# Design review of an antibody Fv against a Bathyarchaeota DNA-binding protein

The target was a DNA-binding protein from unclassified Candidatus Bathyarchaeota, possibly one domain of it.

Target sequence: MSREEAEALKDRCRNYLETYEFHMSREMYALAMFDLEQALQLYVKAKLLEEGVAYPRTHSIRRLLEILADVKGDDELMSLIRKYAIELRLLEEAYITSRYVAIEFRKDEVLKVKKAFDEVMNHV

Starting Fv, numbered sequentially along each chain: VH: EVQLVESGGGLVQPGGSLRLSCAASGYTDDEYVTNWVRQAPGKGLEWVGWIIPESGKPTYAADFKRRFTFSLDTSKSTAYLQMNSLRAEDTAVYYCAKEFFRPDNPSRLEIVWGQGTLVTVSS VL: DIQMTQSPSSLSASVGDRVTITCSASQDISFLLNWYQQKPGKAPKVLIYFASRLQSGVPSRFSGSGSGTDFTLTISSLQPEDFATYYCQQARYGRMTFGQGTKVEIK

Co-folded model of the target and the binder:
């Protein structure tokens, strides 16, 4: 396990959260959704490294969170994953579509996802 | 690297019209946020507005909303500022400035300014 | 209607001096503040973005700090090429607002 590697992932997570605020301030909501996906993915990977687990090659946020919950025996995290299944799916779609087809998001959709993001981030 | 060149400035009479261009080179990603900023002689910087490539949506400072129009021609990597009903107080150097994140470093904001183009509104 | 107020409006300094310029926003702008340098007859050049991030190619003697409403640009050891006008700029609320500028002159 590398503490330097985990801290580097957390630094990149902070950078994406700054970029999120920039994109929201410019009403660039598809890019704001992409930023949140990247931030959460990087943070969960950092938390897996801190638990001594090599993070898997998947980009699925739900799968990464499930692995983290299993490793920690964290039933509350599993409950949050179920509670926010739709929002987490939207984050995964924002990542995929950034490579193939532009999908428009509205501000209220991003803010709903951000609420789910914040609750998950505050727990993990 | 990314360079911006404004053009289309000149002398125009009050009530006239002028179209400014902002041509980008060195990077052709249409996701640049394009700002228009002006500076009257001896004065500070004044934001005119921006246009967002993702939606093509313009936002104007209130004083310009009815007289100025932004547009993009993504095939030419060029932004336009159409100015109508020009007044003496519109005399200024007009700058374009683009804000973007490079694909190879999506966490670092880049801000590039053109050299400016002078608009003089005088009878 | 966010107002950005810079202080001082101008200052005189010598090469090697530490220079501090402040910028106050009338509303919370978080970290969404930039600092620009402009020399006569030239376009503005970004020094600092997101309150404290140094733009590529800008000397490390420039630094930015602050969040919320109060921000500071610091030049740790003034150089001959640093005599210019400096502007702060916010863009949080779907528009840009510039400060009025601070002229740094040679003493």
């Amino acid at each position: 396990m590398s503490r330097e590697e985990a801290e580097a992932l957390k630094d990149r997570c902070r950078n994406y959260l700054e970029t999120y605020e920039f994109h929201m301030s410019r009403e660039m909501y598809a890019l704001a959704m992409f930023d949140l996906e990247q931030a959460l993915q990087l943070y969960v990977k950092a938390k897996l490294l801190e638990e001594g687990v090599a993070y898997p090659r998947t980009h699925s946020i739900r799968r990464l969170l499930e692995i983290l919950a299993d490793v920690k025996g964290d039933d509350e995290l599993m409950s949050l994953i179920r509670k926010y299944a739709i929002e987490l799916r939207l984050l995964e779609e924002a990542y995929i579509t950034s490579r193939y087809v532009a999908i428009e998001f509205r501000k209220d959709e991003v803010l709903k996802v951000k609420k789910a993001f914040d609750e998950v981030m505050n727990h993990v | 690297e990314v360079q911006l060149v404004e053009s289309g400035g000149g002398l125009v009479q009050p009530g006239g019209s002028l179209r400014l261009s902002c041509a980008a080179s060195g990077y052709t990603d249409d996701e640049y946020v394009t700002n228009w900023v002006r500076q009257a002689p001896g004065k500070g910087l004044e934001w005119v507005g921006w246009i967002i490539p993702e939606s093509g949506k313009p936002t104007y400072a209130a004083d310009f909303k009815r007289r100025f129009t932004f547009s993009l021609d993504t095939s030419k990597s060029t932004a336009y500022l159409q100015m109508n009903s020009l007044r003496a107080e519109d005399t200024a150097v007009y700058y374009c400035a683009k804000e973007f994140f490079r694909p190879d470093n999506p966490s670092r904001l880049e801000i590039v300014w053109g050299q400016g183009t002078l608009v003089t509104v005088s009878s | 209607d966010i107002q950005m107020t810079q202080s001082p409006s101008s200052l005189s300094a010598s090469v090697g001096d530490r220079v501090t310029i402040t910028c106050s926003a009338s509303q919370d702008i978080s970290f969404l503040l930039n600092w620009y340098q402009q020399k006569p007859g030239k376009a503005p050049k970004v020094l600092i973005y997101f309150a404290s991030r140094l733009q590529s190619g800008v000397p490390s003697r420039f630094s930015g700090s602050g969040s919320g409403t109060d921000f500071t640009l610091t030049i740790s050891s003034l150089q001959p090429e640093d005599f210019a006008t400096y502007y702060c700029q916010q863009a949080r609320y779907g528009r840009m607002t510039f400060g009025q500028g601070t002229k740094v002159e040679i003493k």

All structures and binding outcomes here were computed, not measured.

1. Let's talk about VL p.Ala91Phe/p.Arg92Ser. This CDR-L3 pair was predicted to hurt binding, so the starting design remained the template. Ala91 had made a backbone hydrogen bond to target Arg26; Phe91 made one to target Ser25 instead and packed against target Phe22 and Arg26. Position 92 only grazed Ser25 with either side chain. The added packing brought no net benefit, though neither swap could be blamed alone.

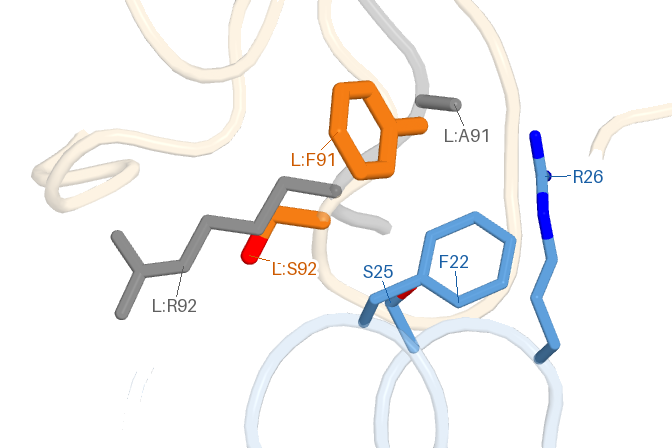
VL p.Ala91Phe/p.Arg92Ser, with old side chains in gray, new ones in orange and target Phe22, Ser25 and Arg26 in blue. Here and below, any dashes link polar atoms that lie close in one sampled model; some don't hold up in repeat predictions, and the text doesn't count them.

2. The VH p.Glu54Trp variant was predicted to bind the target worse. Glu54 in CDR-H2 had no consistent partner, whereas tryptophan lay against the target's loop residues Glu27 and Met28. These new contacts did not explain the decline.

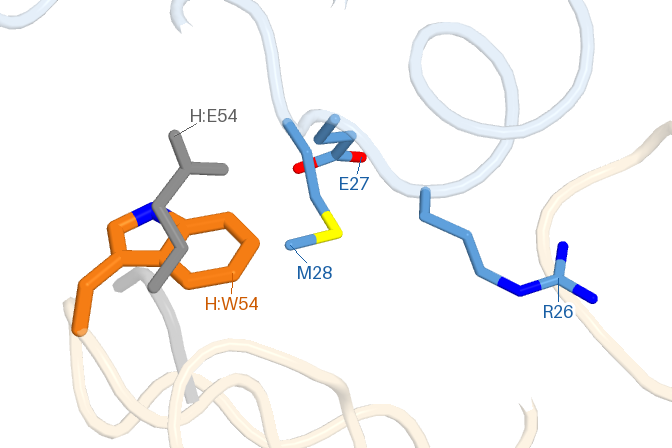
VH p.Glu54Trp near target Arg26, Glu27 and Met28, with the old binder superposed on the new pose.

3. For VH p.Phe101His/VL p.Arg53Tyr, the predicted binding outlook was strongly negative. Phe101 in CDR-H3 had packed against target Thr19 and Phe22, while Arg53 in CDR-L2 had hydrogen-bonded to target Asn15 and formed a salt bridge with target Glu18. The variant could not be placed reliably. Losing hydrophobic packing and a charge pair together was a plausible cause.

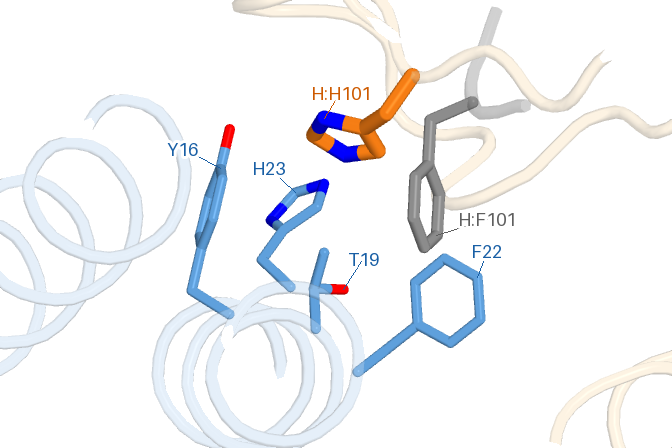
VH p.Phe101His beside target Tyr16, Thr19, Phe22 and His23.

4. Status of VL p.Arg53Ala: predicted affinity diminished versus the template. Short, uncharged alanine made no lasting contact, giving up both the hydrogen bond to target Asn15 and the salt bridge to target Glu18. This suggested that arginine's reach and positive charge suited this polar stretch of helix.

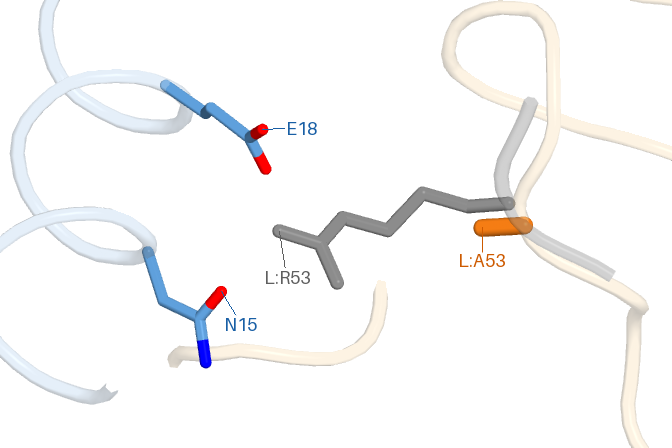
VL p.Arg53Ala with target Asn15 and Glu18.

5. Let's talk about VH p.Val33Asp, which was predicted to weaken binding. Val33 in CDR-H1 had only brushed target Arg26, and aspartate formed a salt bridge with it. Arg26 was already paired with VH Glu99, however, so a second carboxylate may not have repaid the cost of shedding its water near another negative charge.

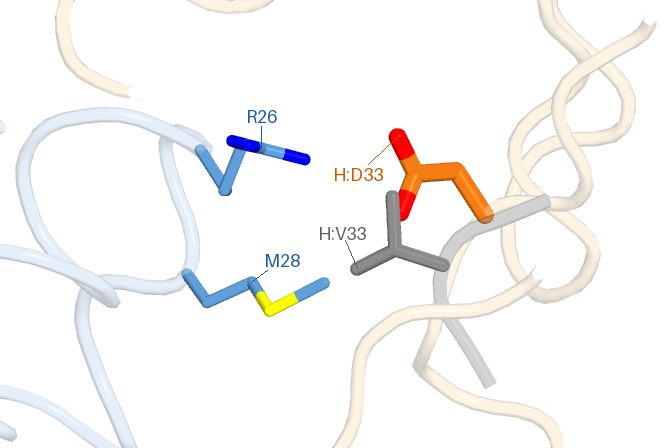
VH p.Val33Asp near target Arg26 and Met28.

6. The VL p.Phe50Met variant was predicted to bind far worse. Phe50 in CDR-L2 had rested against target Glu18 and Phe22; with methionine, no dependable binding arrangement emerged. Because methionine is also hydrophobic, the result hinted that the ring's flat, rigid shape mattered.

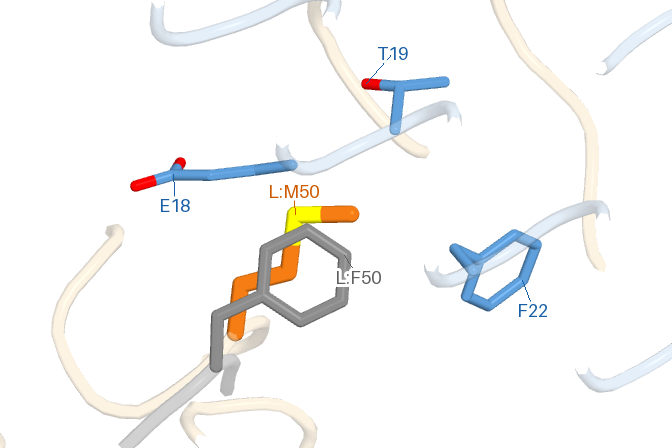
VL p.Phe50Met beside target Glu18, Thr19 and Phe22.

7. For VH p.Pro106Thr/VL p.Phe50Val, the computed outlook was sharply negative. Pro106 in CDR-H3 had packed against target Tyr16, and Phe50 against target Glu18 and Phe22. The new complex was too uncertain to assign contacts. Losing the ring might have sufficed, given the methionine result, but the proline's share was unresolved.

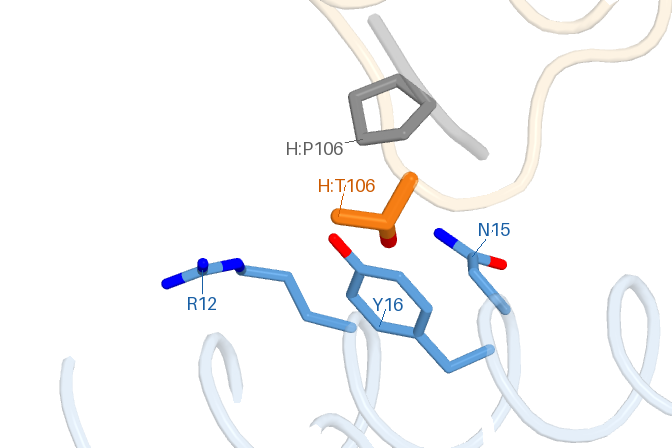
VH p.Pro106Thr near target Arg12, Asn15 and Tyr16, with the variant superposed on the template's pose.

8. Status of VH p.Trp50Tyr: modelled affinity fell below the template's. Trp50 in CDR-H2 had packed against target Arg26, whereas tyrosine only skimmed target Ser25 and Arg26. Aromatic faces suit arginine's flat, charged tip, and the broader indole probably supported that side chain better.

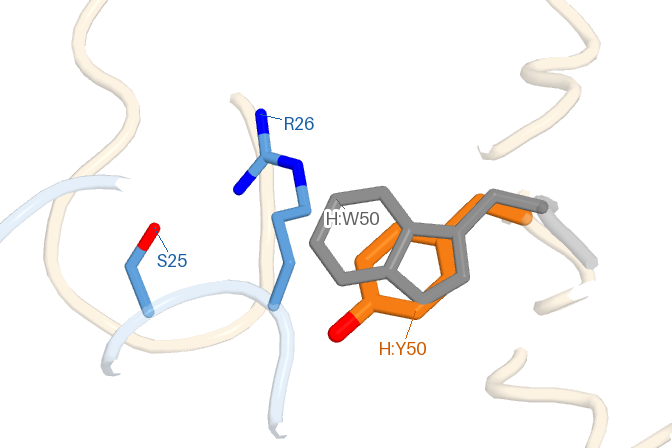
VH p.Trp50Tyr with target Ser25 and Arg26.

9. Let's talk about VH p.Pro106Val/VL p.Leu32His. The pair was predicted to hurt binding badly. Pro106 had met target Tyr16, and Leu32 in CDR-L1 had met target Phe22, but the variant's position on the target was uncertain. A loosened CDR-H3, a polar ring beside Phe22, or both could have been responsible.

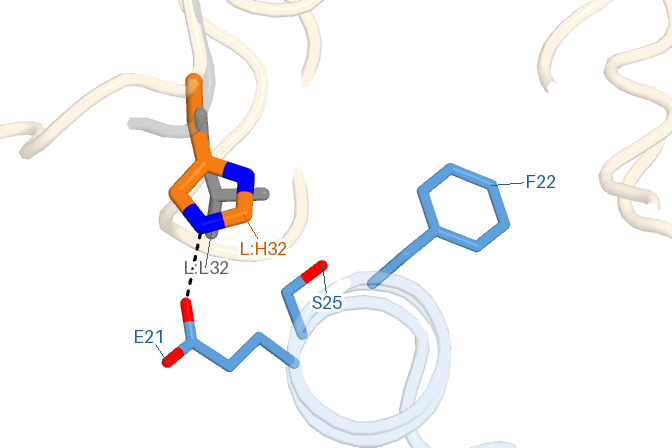
VL p.Leu32His near target Glu21, Phe22 and Ser25.

10. The VL p.Phe50Glu variant was expected to bind much worse, and it yielded no trustworthy complex. The swap replaced the ring lying against target Glu18 and Phe22 with a negative charge. Repulsion from Glu18 was possible, but neutral methionine had also fared badly, making the missing ring the simpler explanation.

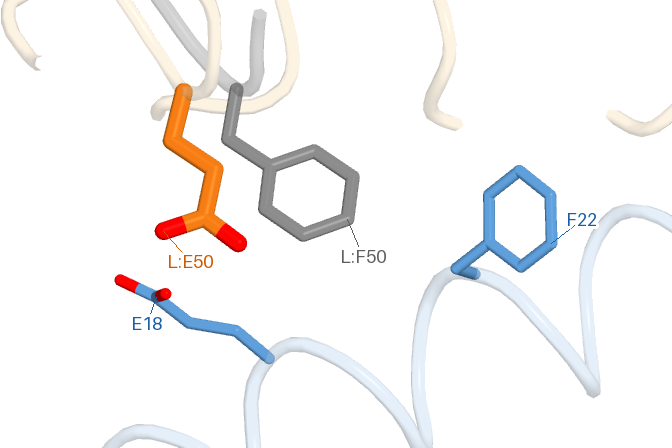
VL p.Phe50Glu beside target Glu18 and Phe22, with the variant superposed on the template's pose.

11. For VL p.Leu32Pro, the modelled binding outlook was very poor. Leucine had packed against target Phe22, while the proline variant could not be positioned with confidence. Proline is shorter and constrains the backbone, so it may have both removed packing and distorted CDR-L1.

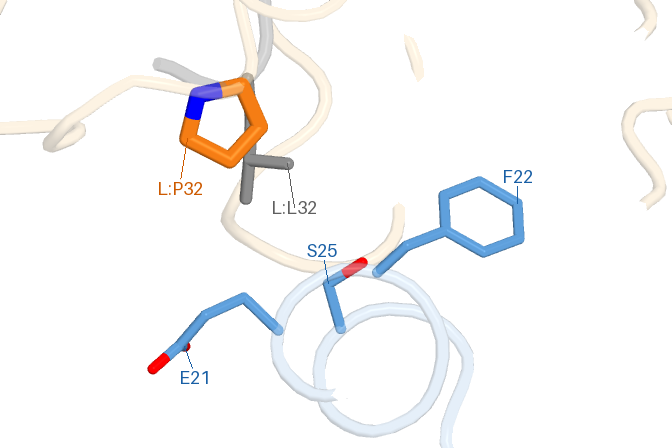
VL p.Leu32Pro with target Glu21, Phe22 and Ser25.

12. Status of VL p.Met96Leu: predicted affinity improved, and this variant became the template. Met96 in CDR-L3 had made no persistent contact, whereas leucine packed against target Arg26. Its branched, less flexible side chain probably gave the arginine a better-defined surface to rest on without adding charge.

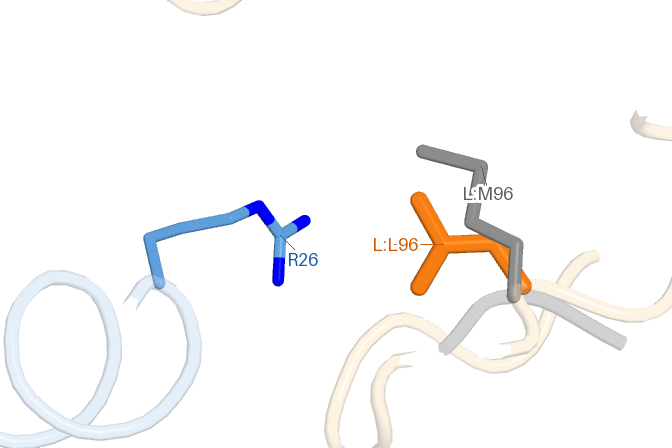
VL p.Met96Leu beside target Arg26.

13. Let's talk about VH p.Asp29Ser/p.Glu31His. This CDR-H1 pair was predicted to help binding, and both swaps joined the template. Position 29 had no regular partner before or after. Glu31 had scarcely reached target Met28, while His31 packed against target Leu31, a hydrophobic residue plausibly better matched by a ring than a carboxylate. The gain came despite losing the salt bridge between VH Lys57 and target Glu27, and could not be assigned to either swap alone.

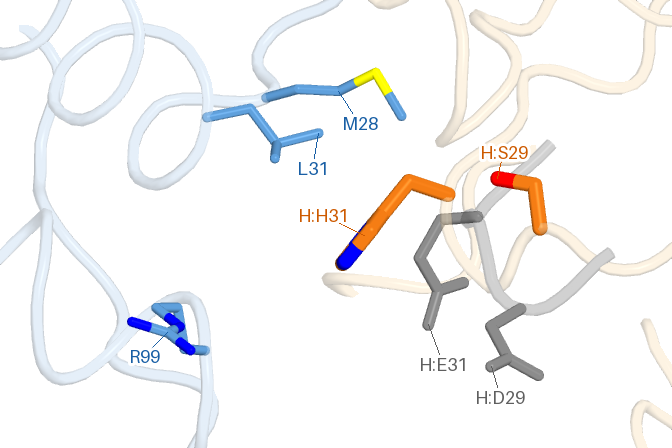
VH p.Asp29Ser/p.Glu31His with target Met28, Leu31 and Arg99.

14. The VL p.Leu32Tyr variant was predicted to bind far worse. In this template, Leu32 packed against target Glu21. Tyrosine kept that contact and added hydrogen bonds to Glu21 and the backbone of target Glu18. Elsewhere, VH Ile52 and Pro53 gained packing against target Glu27 and Met28 respectively, and the VH Lys57 salt bridge returned. However, VL Phe31 lost its packing against Glu21, as did VL Phe50 against Glu18. The bulkier residue may have displaced aromatic neighbours worth more than the new bonds.

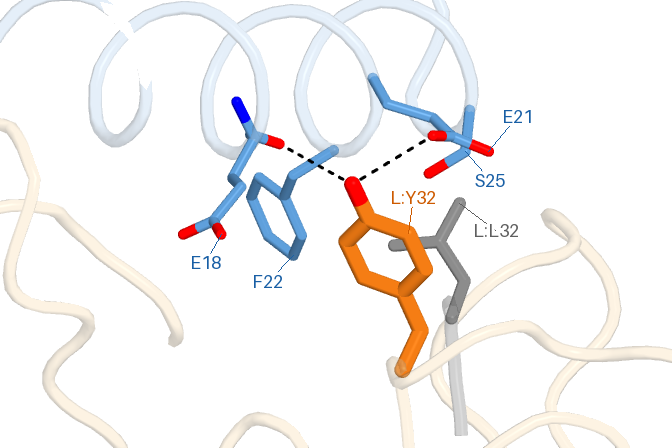
VL p.Leu32Tyr near target Glu18, Glu21, Phe22 and Ser25.

15. For VL p.Phe31Ile, the predicted outlook was negative. Phe31 in CDR-L1 had spanned target Glu18 and Glu21, but isoleucine reached only Glu18, and VL Leu96 also lost its packing against target Arg26. The ring's breadth probably helped it cover both glutamates, a helical turn apart.

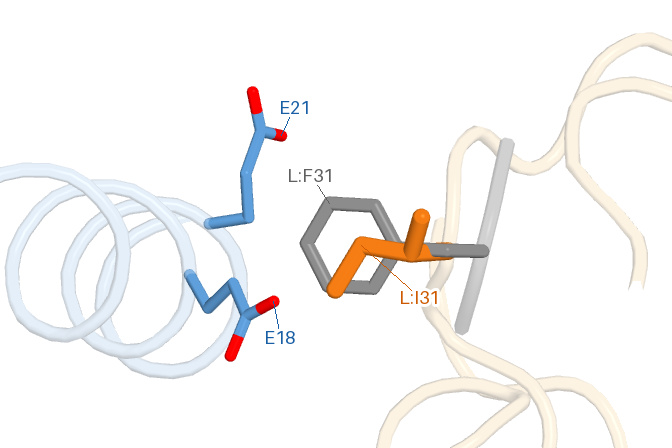
VL p.Phe31Ile with target Glu18 and Glu21.

16. Status of VH p.Ser107Thr: computed affinity rose, and the swap was carried into the template. Ser107 in CDR-H3 had packed against target Asn15; threonine kept that contact and also reached target Tyr16. Its extra methyl group likely extended the packing while preserving a small, polar side chain.

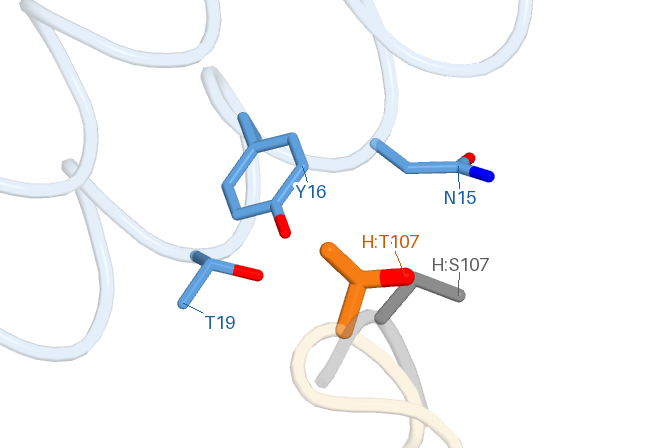
VH p.Ser107Thr beside target Asn15, Tyr16 and Thr19.

17. Let's talk about VH p.Thr107His/VL p.Leu32Arg. The pair was predicted to weaken binding greatly and was not kept. Thr107 had packed against target Asn15 and Tyr16, and Leu32 against target Glu21. Although arginine could in principle pair with Glu21, no reliable complex emerged. Either larger side chain may have crowded the interface.

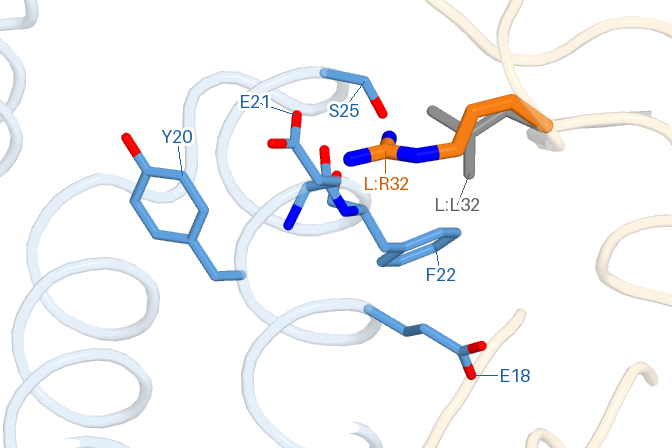
VL p.Leu32Arg near target Glu18, Tyr20, Glu21, Phe22 and Ser25, with the variant superposed on the template's pose.

The best design combined VH p.Asp29Ser/p.Glu31His/p.Ser107Thr with VL p.Met96Leu. It was predicted to bind far better than the start, with a confidently modelled interface that again included the salt bridge from VH Lys57 to target Glu27.

Final sequence: VH: EVQLVESGGGLVQPGGSLRLSCAASGYTSDHYVTNWVRQAPGKGLEWVGWIIPESGKPTYAADFKRRFTFSLDTSKSTAYLQMNSLRAEDTAVYYCAKEFFRPDNPTRLEIVWGQGTLVTVSS VL: DIQMTQSPSSLSASVGDRVTITCSASQDISFLLNWYQQKPGKAPKVLIYFASRLQSGVPSRFSGSGSGTDFTLTISSLQPEDFATYYCQQARYGRLTFGQGTKVEIK

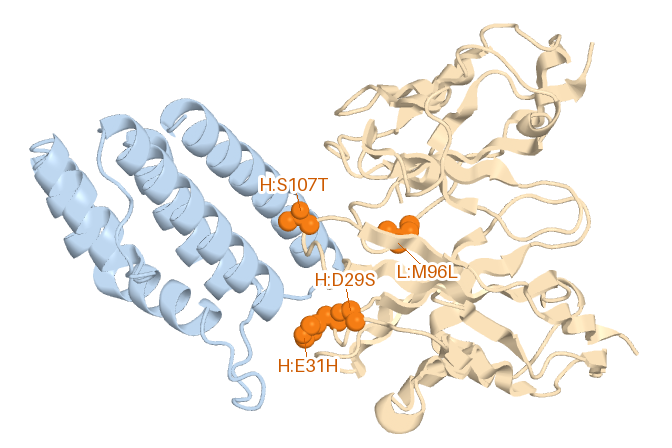
The final complex, with the target in pale blue, the binder in pale orange and side chains changed from the start as orange spheres.

The predictions favored aromatic and hydrophobic packing along the target helix, centred on Phe22, which met VH Phe101, VH Leu109 and VL Phe50. Even the target's acidic Glu18 and Glu21 were largely served by packing, from VL Phe31, Leu32 and Phe50, with VL Arg53 supplying a positive charge for Glu18. Target Arg26 was best served by one acidic partner, VH Glu99, alongside the broad ring of VH Trp50, aliphatic VH Val33 and VL Leu96, and a backbone hydrogen bond from VL Ala91. At the edges, the favored design set compact VH Pro106 and Thr107 against target Tyr16, and VH His31 against target Leu31.

The predictions disfavored replacing the interface aromatics, removing VL Arg53, adding an acid at VH 33 or placing tryptophan at VH 54. Every variant that changed VL Leu32 fared far worse, suggesting a tight requirement for its shape. Modest swaps that extended packing were favored over bulky ones, and a new hydrogen bond or salt bridge did not by itself mean better predicted binding.